A tyrosine on one strand of the target lay in the middle of the binding site, where two helices of a 65-residue minibinder met it. The target was the protein required for attachment to host cells from Rhodanobacteraceae, or possibly one domain of it. All structures and binding effects described here were computed, not measured.

Target sequence: MSNTWILVADAARARLFELTRKGADPAEIACYSYPEGRSPGREQDHGRLPRVQESNSPSRHAIEPRTSLRDKHAHRFADTLSAVVQQGRQDGCYDKLILMGPPRFLGVLHDSLDEQTAARVVGEVRNDLLTLTPAQLRTHLPA

Starting binder: NEEAKKLFQEFLDIFENLDIKEAMILQLRDRRKFKKKGLYDEEISEKFQEELEKVQEREAKRRKQ

Predicted complex (target, then binder):
């Protein structure tokens, strides 16, 4: 019988599910957090920026070194998640993999997978589904 | 359960020296081991999550250096 792992993730959080029978609800087997991946803390700049534009808009022509930091954290989290699913494959825990999450993060995650693990991906849902119940997740699985 | 406590203590002894990547991998392997022995329950699951969070915070603090 085949086992399917479902990784639902964005840059700051992931939930890993196991599905042992098509049509059953997936079982959550792990939940991970990566707080640095949310944002560098878009706290108000209480002395860094002039008062001219204090809403959350970045300056359009200003240098933005924090976007590079956010990309670094997303890549680090994706590398961590890819290592987990790669080891699961090596351990024989699943033979099919489904990825769910925002398109940008799924791209980083997919680029982090080795070829053998990437070959196990049978579906992708390019949407943020982290808040769904297992029953709701089941409705998003490929037929 | 006595066997579950012993297995979890072995996990903890190793876990303290792992980075987050290694800790996540170990947690899933030990979860599988606990399930095969019929020892996995919600208490054990919560303890694994607590320990993962500690490693996560330790690594986040180190990265601010």
């Amino acid at each position: 019988m085949s086992n399917t792992w479902i990784l639902v993730a964005d840059a700051a959080r992931a939930r890993l599910f196991e599905l042992t029978r098509k049509g059953a609800d997936p079982a959550e087997i792990a939940c991970y957090s990566y707080p640095e991946g949310r944002s560098p803390g878009r706290e108000q700049d209480h002395g860094r920026l002039p008062r001219v534009q204090e809403s959350n808009s970045p300056s359009r022509h200003a240098i933005e070194p924090r976007t590079s930091l956010r990309d670094k954290h997303a890549h680090r989290f994706a590398d961590t998640l890819s290592a987990v699913v790669q080891q699961g494959r090596q351990d024989g825990c699943y033979d099919k993999l489904i990825l769910m999450g925002p398109p940008r993060f799924l791209g980083v995650l997919h680029d982090s997978l080795d070829e053998q693990t990437a070959a196990r991906v049978v579906g992708e849902v390019r949407n943020d589904l982290l808040t769904l119940t297992p029953a709701q997740l089941r409705t998003h699985l490929p037929a | 359960n006595e066997e579950a406590k012993k297995l979890f203590q072995e996990f903890l002894d190793i876990f303290e020296n792992l980075d987050i990547k290694e800790a996540m991998i170990l947690q899933l392997r030990d979860r599988r081991k606990f399930k095969k022995k019929g020892l996995y329950d919600e208490e054990i699951s919560e303890k694994f999550q607590e320990e993962l969070e500690k490693v996560q915070e330790r690594e986040a603090k180190r990265r601010k250096q």

That tyrosine, target Tyr32, touched Met24 on binder helix 2 and Leu52 on helix 3. Helix 2 also followed a target helix from Thr80 to Asp91 and set Leu28 against the target's Trp5, Leu16 and Ile29. Each variant below was a single edit to the working design, meaning the best binder up to that point.

The first variant changed isoleucine 25 to histidine and was predicted to weaken binding. Ile25, on helix 2, had rested against target Val84 and Gln87, whereas the histidine variant could not be placed reliably on the target. A polar ring was probably a poor substitute for a branched hydrocarbon beside a valine.

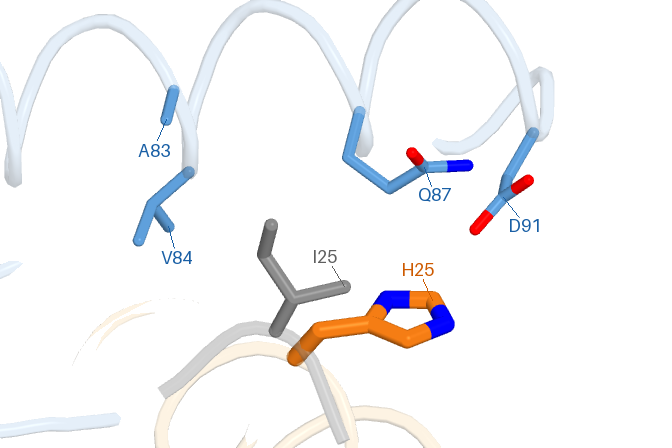
Binder isoleucine 25 to histidine beside target Ala83, Val84, Gln87 and Asp91, with the old side chain gray, the new one orange and target residues blue. Dashes in these pictures mark polar contacts in a single prediction; a bond that most other predictions lack is treated as absent in the text.

Changing arginine 29 to histidine was predicted to be damaging. One helical turn beyond Ile25, Arg29 had lain along target Gln87 and formed a salt bridge with Asp91. The variant had no dependable bound arrangement. Histidine is shorter and mostly uncharged at neutral pH, so it presumably could not preserve the ion pair.

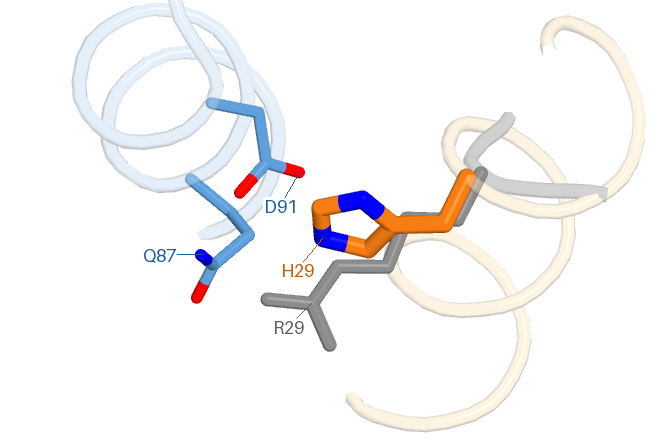
Binder arginine 29 to histidine, overlaid on the earlier pose, with target Gln87 and Asp91.

At the same position, arginine 29 to asparagine was predicted to weaken binding greatly. The binder's placement again became uncertain. Asparagine can form hydrogen bonds, but it lacks the charge and length that had apparently suited target Asp91 and Gln87.

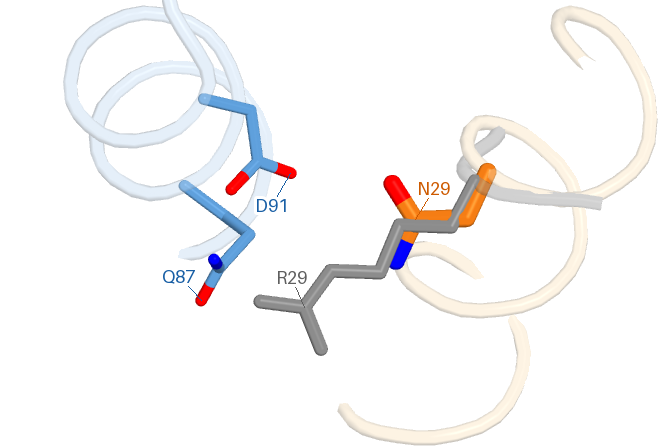
Binder arginine 29 to asparagine, with target Gln87 and Asp91.

For lysine 21 to isoleucine, the prediction was much weaker binding. Lys21, on helix 2, had leaned on target Thr80 and Ala83 without making a salt bridge. Such a contact might seem open to any hydrocarbon, yet the variant gave no trustworthy complex. Isoleucine branches close to the backbone and may not have fitted where a slender, flexible chain did.

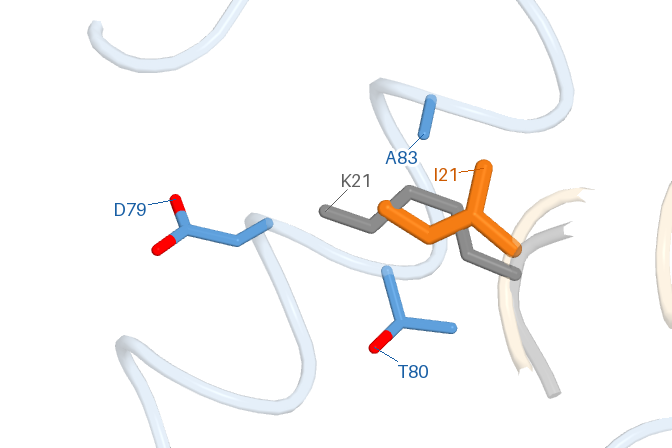
Binder lysine 21 to isoleucine, near target Asp79, Thr80 and Ala83.

On helix 3, leucine 52 to valine was predicted to be tolerated, leaving binding about the same. The smaller side chain still reached target Tyr32, and binder Gln27 gained a hydrogen bond to that tyrosine. Either aliphatic residue seemed adequate. With no clear gain, the starting sequence remained the working design.

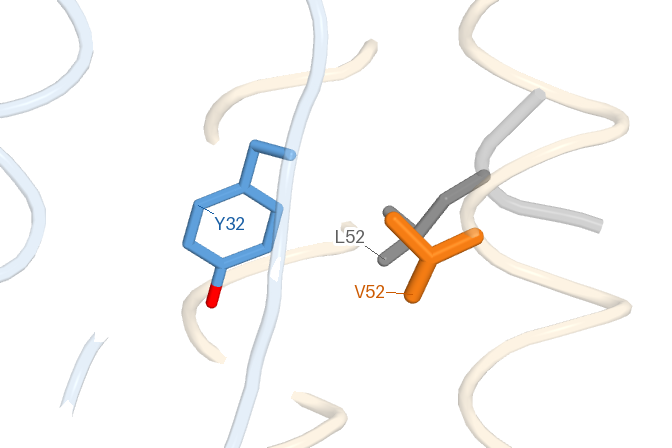
Binder leucine 52 to valine, beside target Tyr32.

The edit of serine 45 to tyrosine was predicted to strengthen binding. Ser45, on helix 3, had made no consistent contact with the target. Tyrosine extended to a target strand, lying against Glu28 and Ile29 and forming a hydrogen bond with Glu28. Its ring and hydroxyl probably helped by adding packing and a polar contact across a gap too wide for serine. Tyr45 entered the working design.

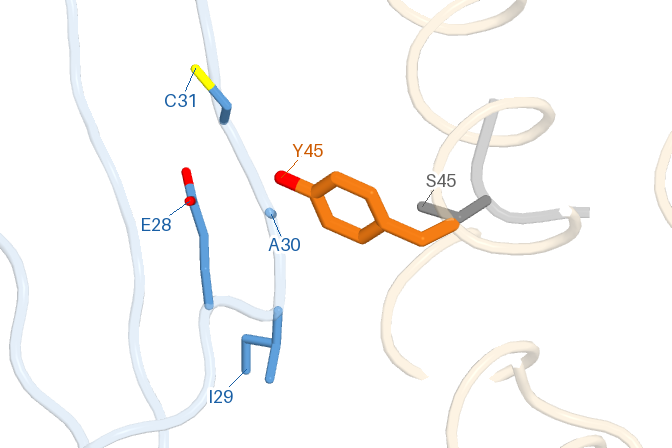
Binder serine 45 to tyrosine, with target Glu28, Ile29, Ala30 and Cys31.

Back on helix 2, arginine 31 to tyrosine was predicted to weaken binding. In the working design, Arg31 formed a salt bridge with target Glu18 and touched Ile29. Tyrosine contacted both, but offered Glu18 a hydrogen bond in place of the ion pair. Binder Gln49 and Gln56 also picked up contacts with target Ala30 and Pro35, respectively. The lost charge apparently outweighed those additions, and Arg31 stayed.

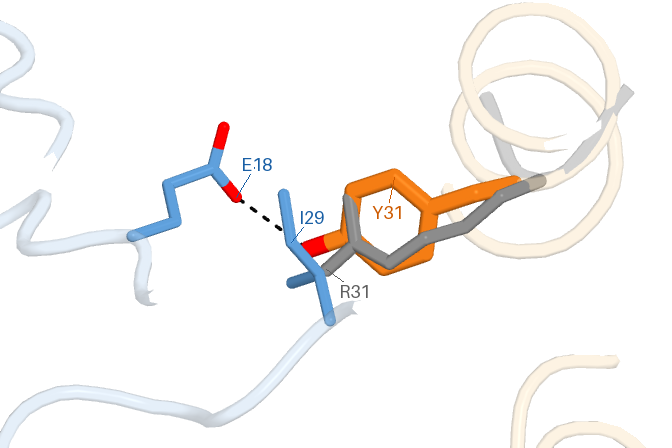
Binder arginine 31 to tyrosine, with target Glu18 and Ile29.

A variant that took tyrosine 45 to arginine was predicted to be damaging. Tyr45 had supplied a hydrogen bond to target Glu28 and packing against Glu28 and Ile29, while arginine only grazed Glu28. A nearby acid thus did not guarantee a salt bridge, and the fit of the ring seemed to matter more here than an opposite charge.

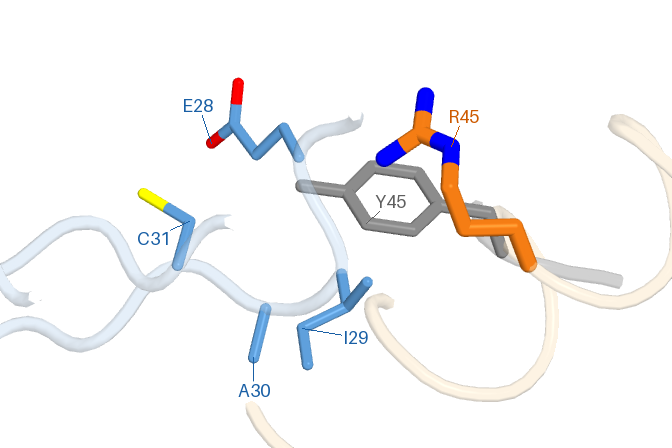
Binder tyrosine 45 to arginine, with target Glu28, Ile29, Ala30 and Cys31.

Changing glutamine 49 to isoleucine was predicted to be advantageous. Gln49, one turn along helix 3 from Tyr45, had made a hydrogen bond to the backbone of target Cys31. Isoleucine gave that up and settled against Ala30 and Cys31. Covering these small, nonpolar residues was probably worth more than a hydrogen bond for which water could compete. Ile49 was carried forward with Tyr45.

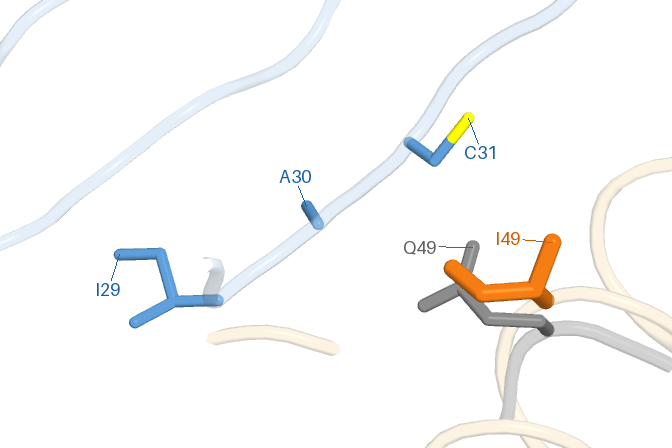
Binder glutamine 49 to isoleucine, beside target Ile29, Ala30 and Cys31.

Two turns farther along, glutamine 56 to isoleucine was predicted to weaken binding severely. Gln56 had also bonded to the target backbone, at Ser33, and the variant could not be positioned with confidence. Isoleucine's side chain cannot make that hydrogen bond and perhaps found no nonpolar patch in compensation. The same exchange could therefore have opposite effects at two places on one helix.

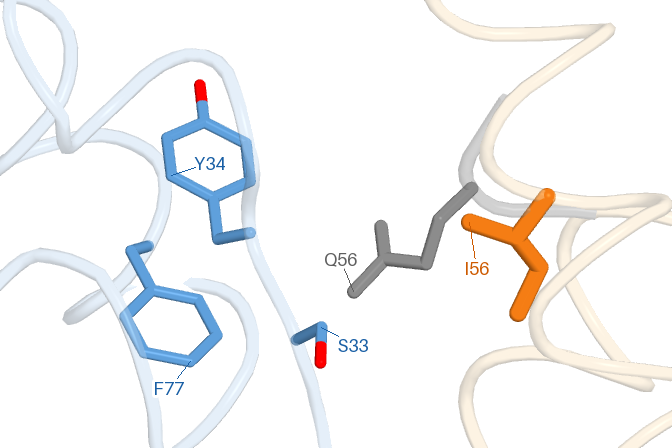
Binder glutamine 56 to isoleucine, overlaid on the earlier pose, with target Ser33, Tyr34 and Phe77.

With Ile49 in place, arginine 31 to tyrosine was tried again and was predicted to be damaging. Contact with target Ile29 survived, but the salt bridge to Glu18 became a hydrogen bond. Binder Lys35 now paired with Glu18, and binder Gln27 bonded to target Tyr32, yet these did not appear to make up for the arginine.

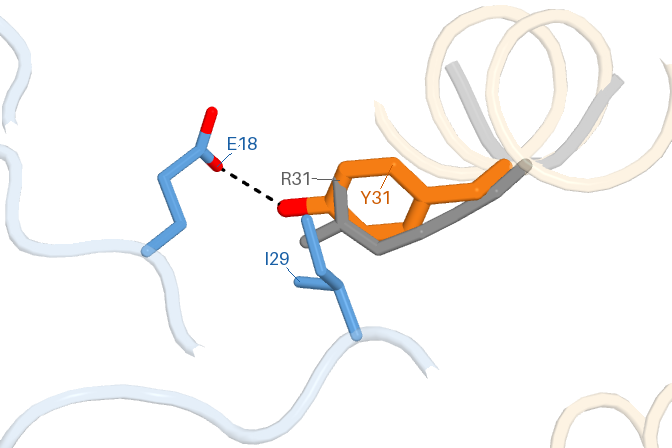
Arginine 31 to tyrosine in the Ile49 binder, with target Glu18 and Ile29.

The edit of glutamate 53 to glutamine was predicted to leave binding essentially unchanged. Glu53, on helix 3, had only brushed target Ser33, and glutamine made no lasting contact. The negative charge seemed to contribute little in this design, and the edit was not kept.

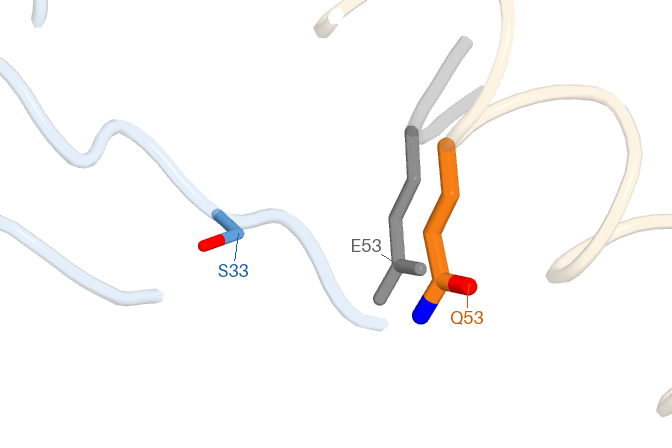
Binder glutamate 53 to glutamine, near target Ser33.

Changing lysine 21 to threonine was predicted to be highly damaging. Where lysine had rested on target Thr80 and Ala83, threonine left the binding geometry unresolved. Polar threonine and nonpolar isoleucine both branch near the backbone and carry no charge, which suggested that lysine's shape, its charge or both mattered.

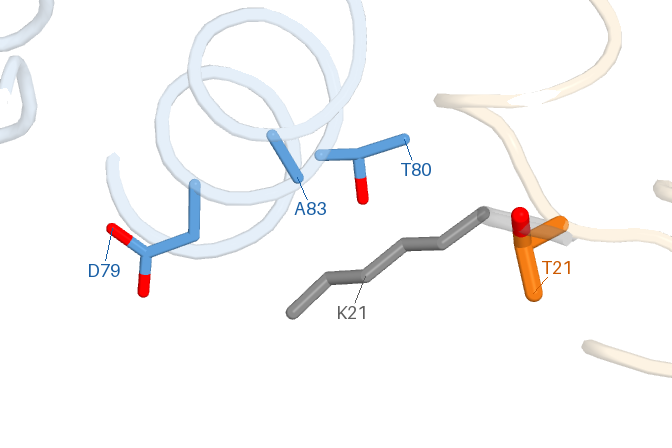
Binder lysine 21 to threonine, overlaid on the earlier pose, with target Asp79, Thr80 and Ala83.

At the neighboring position, isoleucine 20 to histidine was predicted to weaken binding sharply. Ile20 had made only glancing contact with target Thr80, and histidine lightly touched Thr80 and Ser33. These local contacts did not explain so large an effect. Elsewhere, binder Lys35 gained a salt bridge with target Glu18, while binder Gln56 lost its hydrogen bond to the Ser33 backbone, a loss that may have contributed.

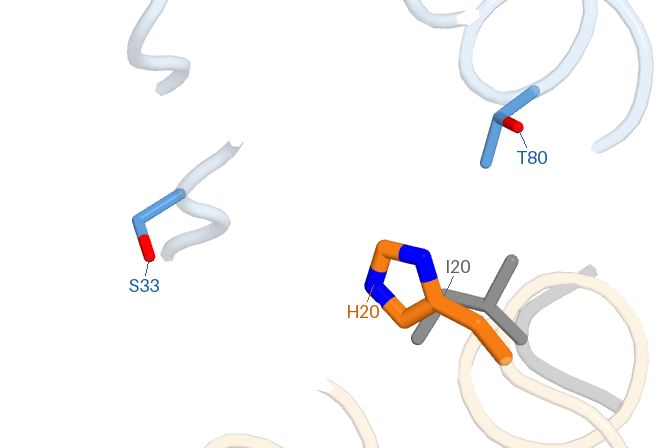
Binder isoleucine 20 to histidine, with target Ser33 and Thr80.

For alanine 60 to tyrosine, the prediction was stronger binding. Ala60, toward the end of helix 3, had touched target Glu36, and tyrosine covered Pro35 as well. Aromatic rings often sit well against proline, a plausible source of the gain. It came even though binder Tyr45 lost contact with target Ala30, and binder Arg63 with target Arg76. Tyr60 joined the working design.

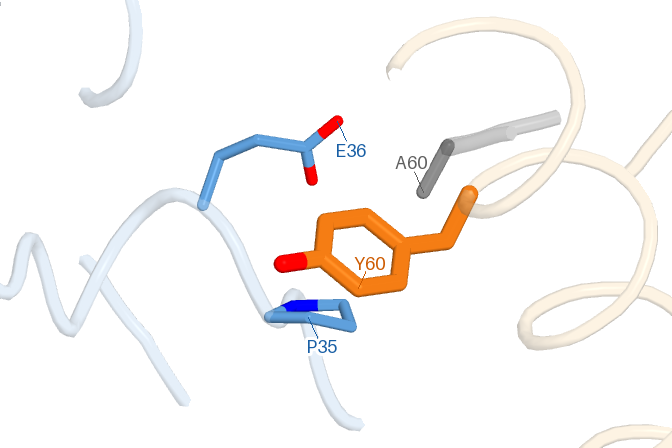
Binder alanine 60 to tyrosine, beside target Pro35 and Glu36.

In this new background, arginine 31 to tyrosine was once more predicted to weaken binding. The ring lay against target Glu18 and Ile29 and hydrogen-bonded to Glu18, while binder Lys35 took up a salt bridge to that acid. The same outcome in three backgrounds suggested that the positive charge was most useful when it came from position 31.

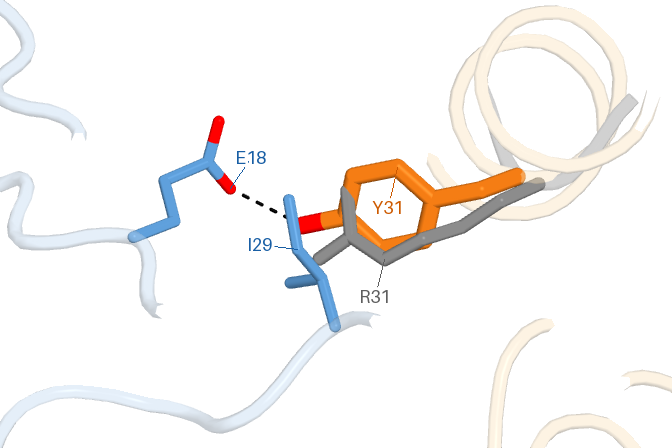
Arginine 31 to tyrosine in the Tyr60 binder, with target Glu18 and Ile29.

The variant taking glutamate 53 to tyrosine was predicted to be severely damaging. By now Glu53 formed a hydrogen bond with target Ser33. Tyrosine instead bonded to target Arg13 and leaned on Cys31, and the binder shifted. Binder Met24 left target Thr80, and Tyr45 traded its hold on target Glu28 for a hydrogen bond to the Ile29 backbone. New contacts arose from binder Ile49 to target Glu28 and from binder Lys35 to target Glu18. The bulky ring seemed to find partners at the cost of displacing a better arrangement.

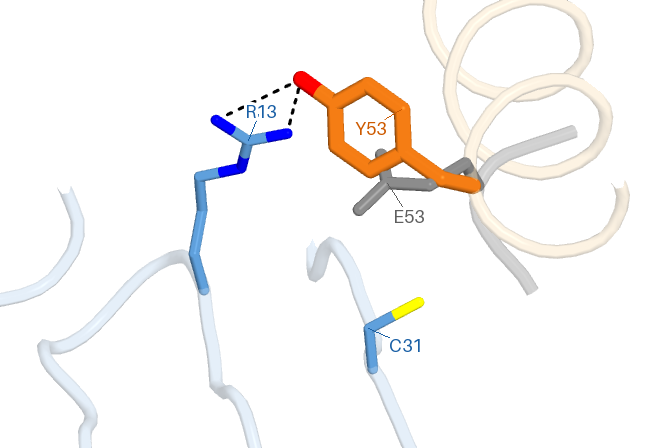
Binder glutamate 53 to tyrosine, with the old binder overlaid on the new pose, near target Arg13 and Cys31.

Changing arginine 29 to threonine was predicted to weaken binding greatly, and no convincing bound position emerged. Like histidine and asparagine, threonine probably lacked the reach and charge to lie along target Gln87 and pair with Asp91. Arg29 was retained.

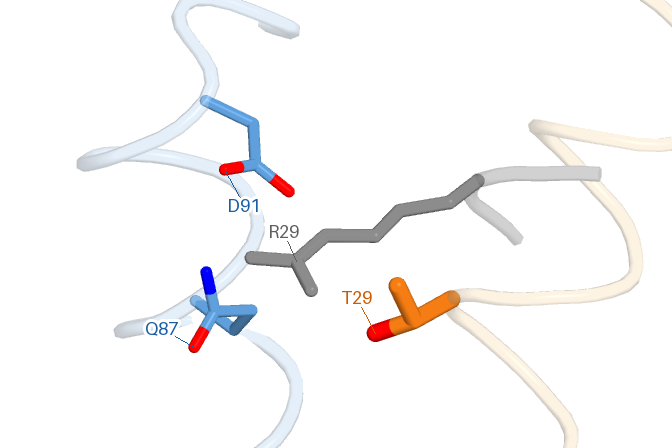
Binder arginine 29 to threonine, with target Gln87 and Asp91.

The best design overall combined serine 45 to tyrosine, glutamine 49 to isoleucine and alanine 60 to tyrosine, all on helix 3. It was predicted to bind far better than the start, and its interface was modelled with confidence.

Final binder: NEEAKKLFQEFLDIFENLDIKEAMILQLRDRRKFKKKGLYDEEIYEKFIEELEKVQEREYKRRKQ

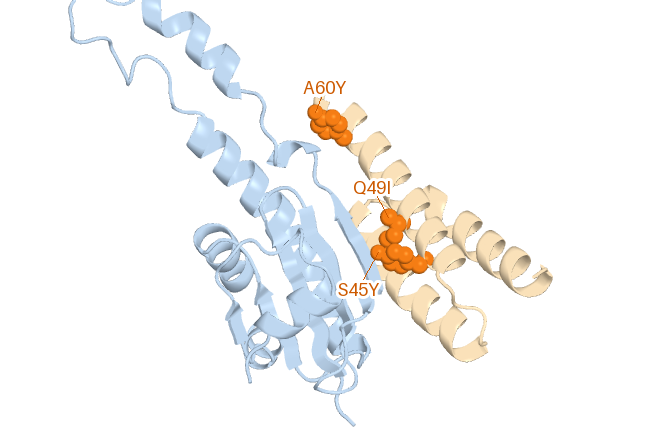
The whole final complex, with the target pale blue, the binder pale orange and the side chains that differ from the start as orange spheres.

Against this target, the predictions favored leaving binder helix 2 as it began. That meant a long, flexible Lys21 over target Thr80 and Ala83, a nonpolar Ile25 against Val84, and arginines at 29 and 31 for the target acids Asp91 and Glu18. Binder Met24 and Leu28 supplied nonpolar packing, Gln27 and Arg32 bonded to the target backbone, and Arg63 on helix 3 paired with target Glu36, although none of these was tested by an edit.

On helix 3, the predictions favored a tyrosine at 45 for target Glu28 and Ile29, an isoleucine at 49 for Ala30 and Cys31, leucine or valine at 52 for Tyr32, and a tyrosine at 60 for Pro35 and Glu36. They also favored keeping Gln56 with its hydrogen bond to the backbone of target Ser33. They argued against shorter, uncharged residues at binder positions 21 and 29, histidine at 20 or 25, tyrosine at 31 or 53, arginine at 45 and isoleucine at 56.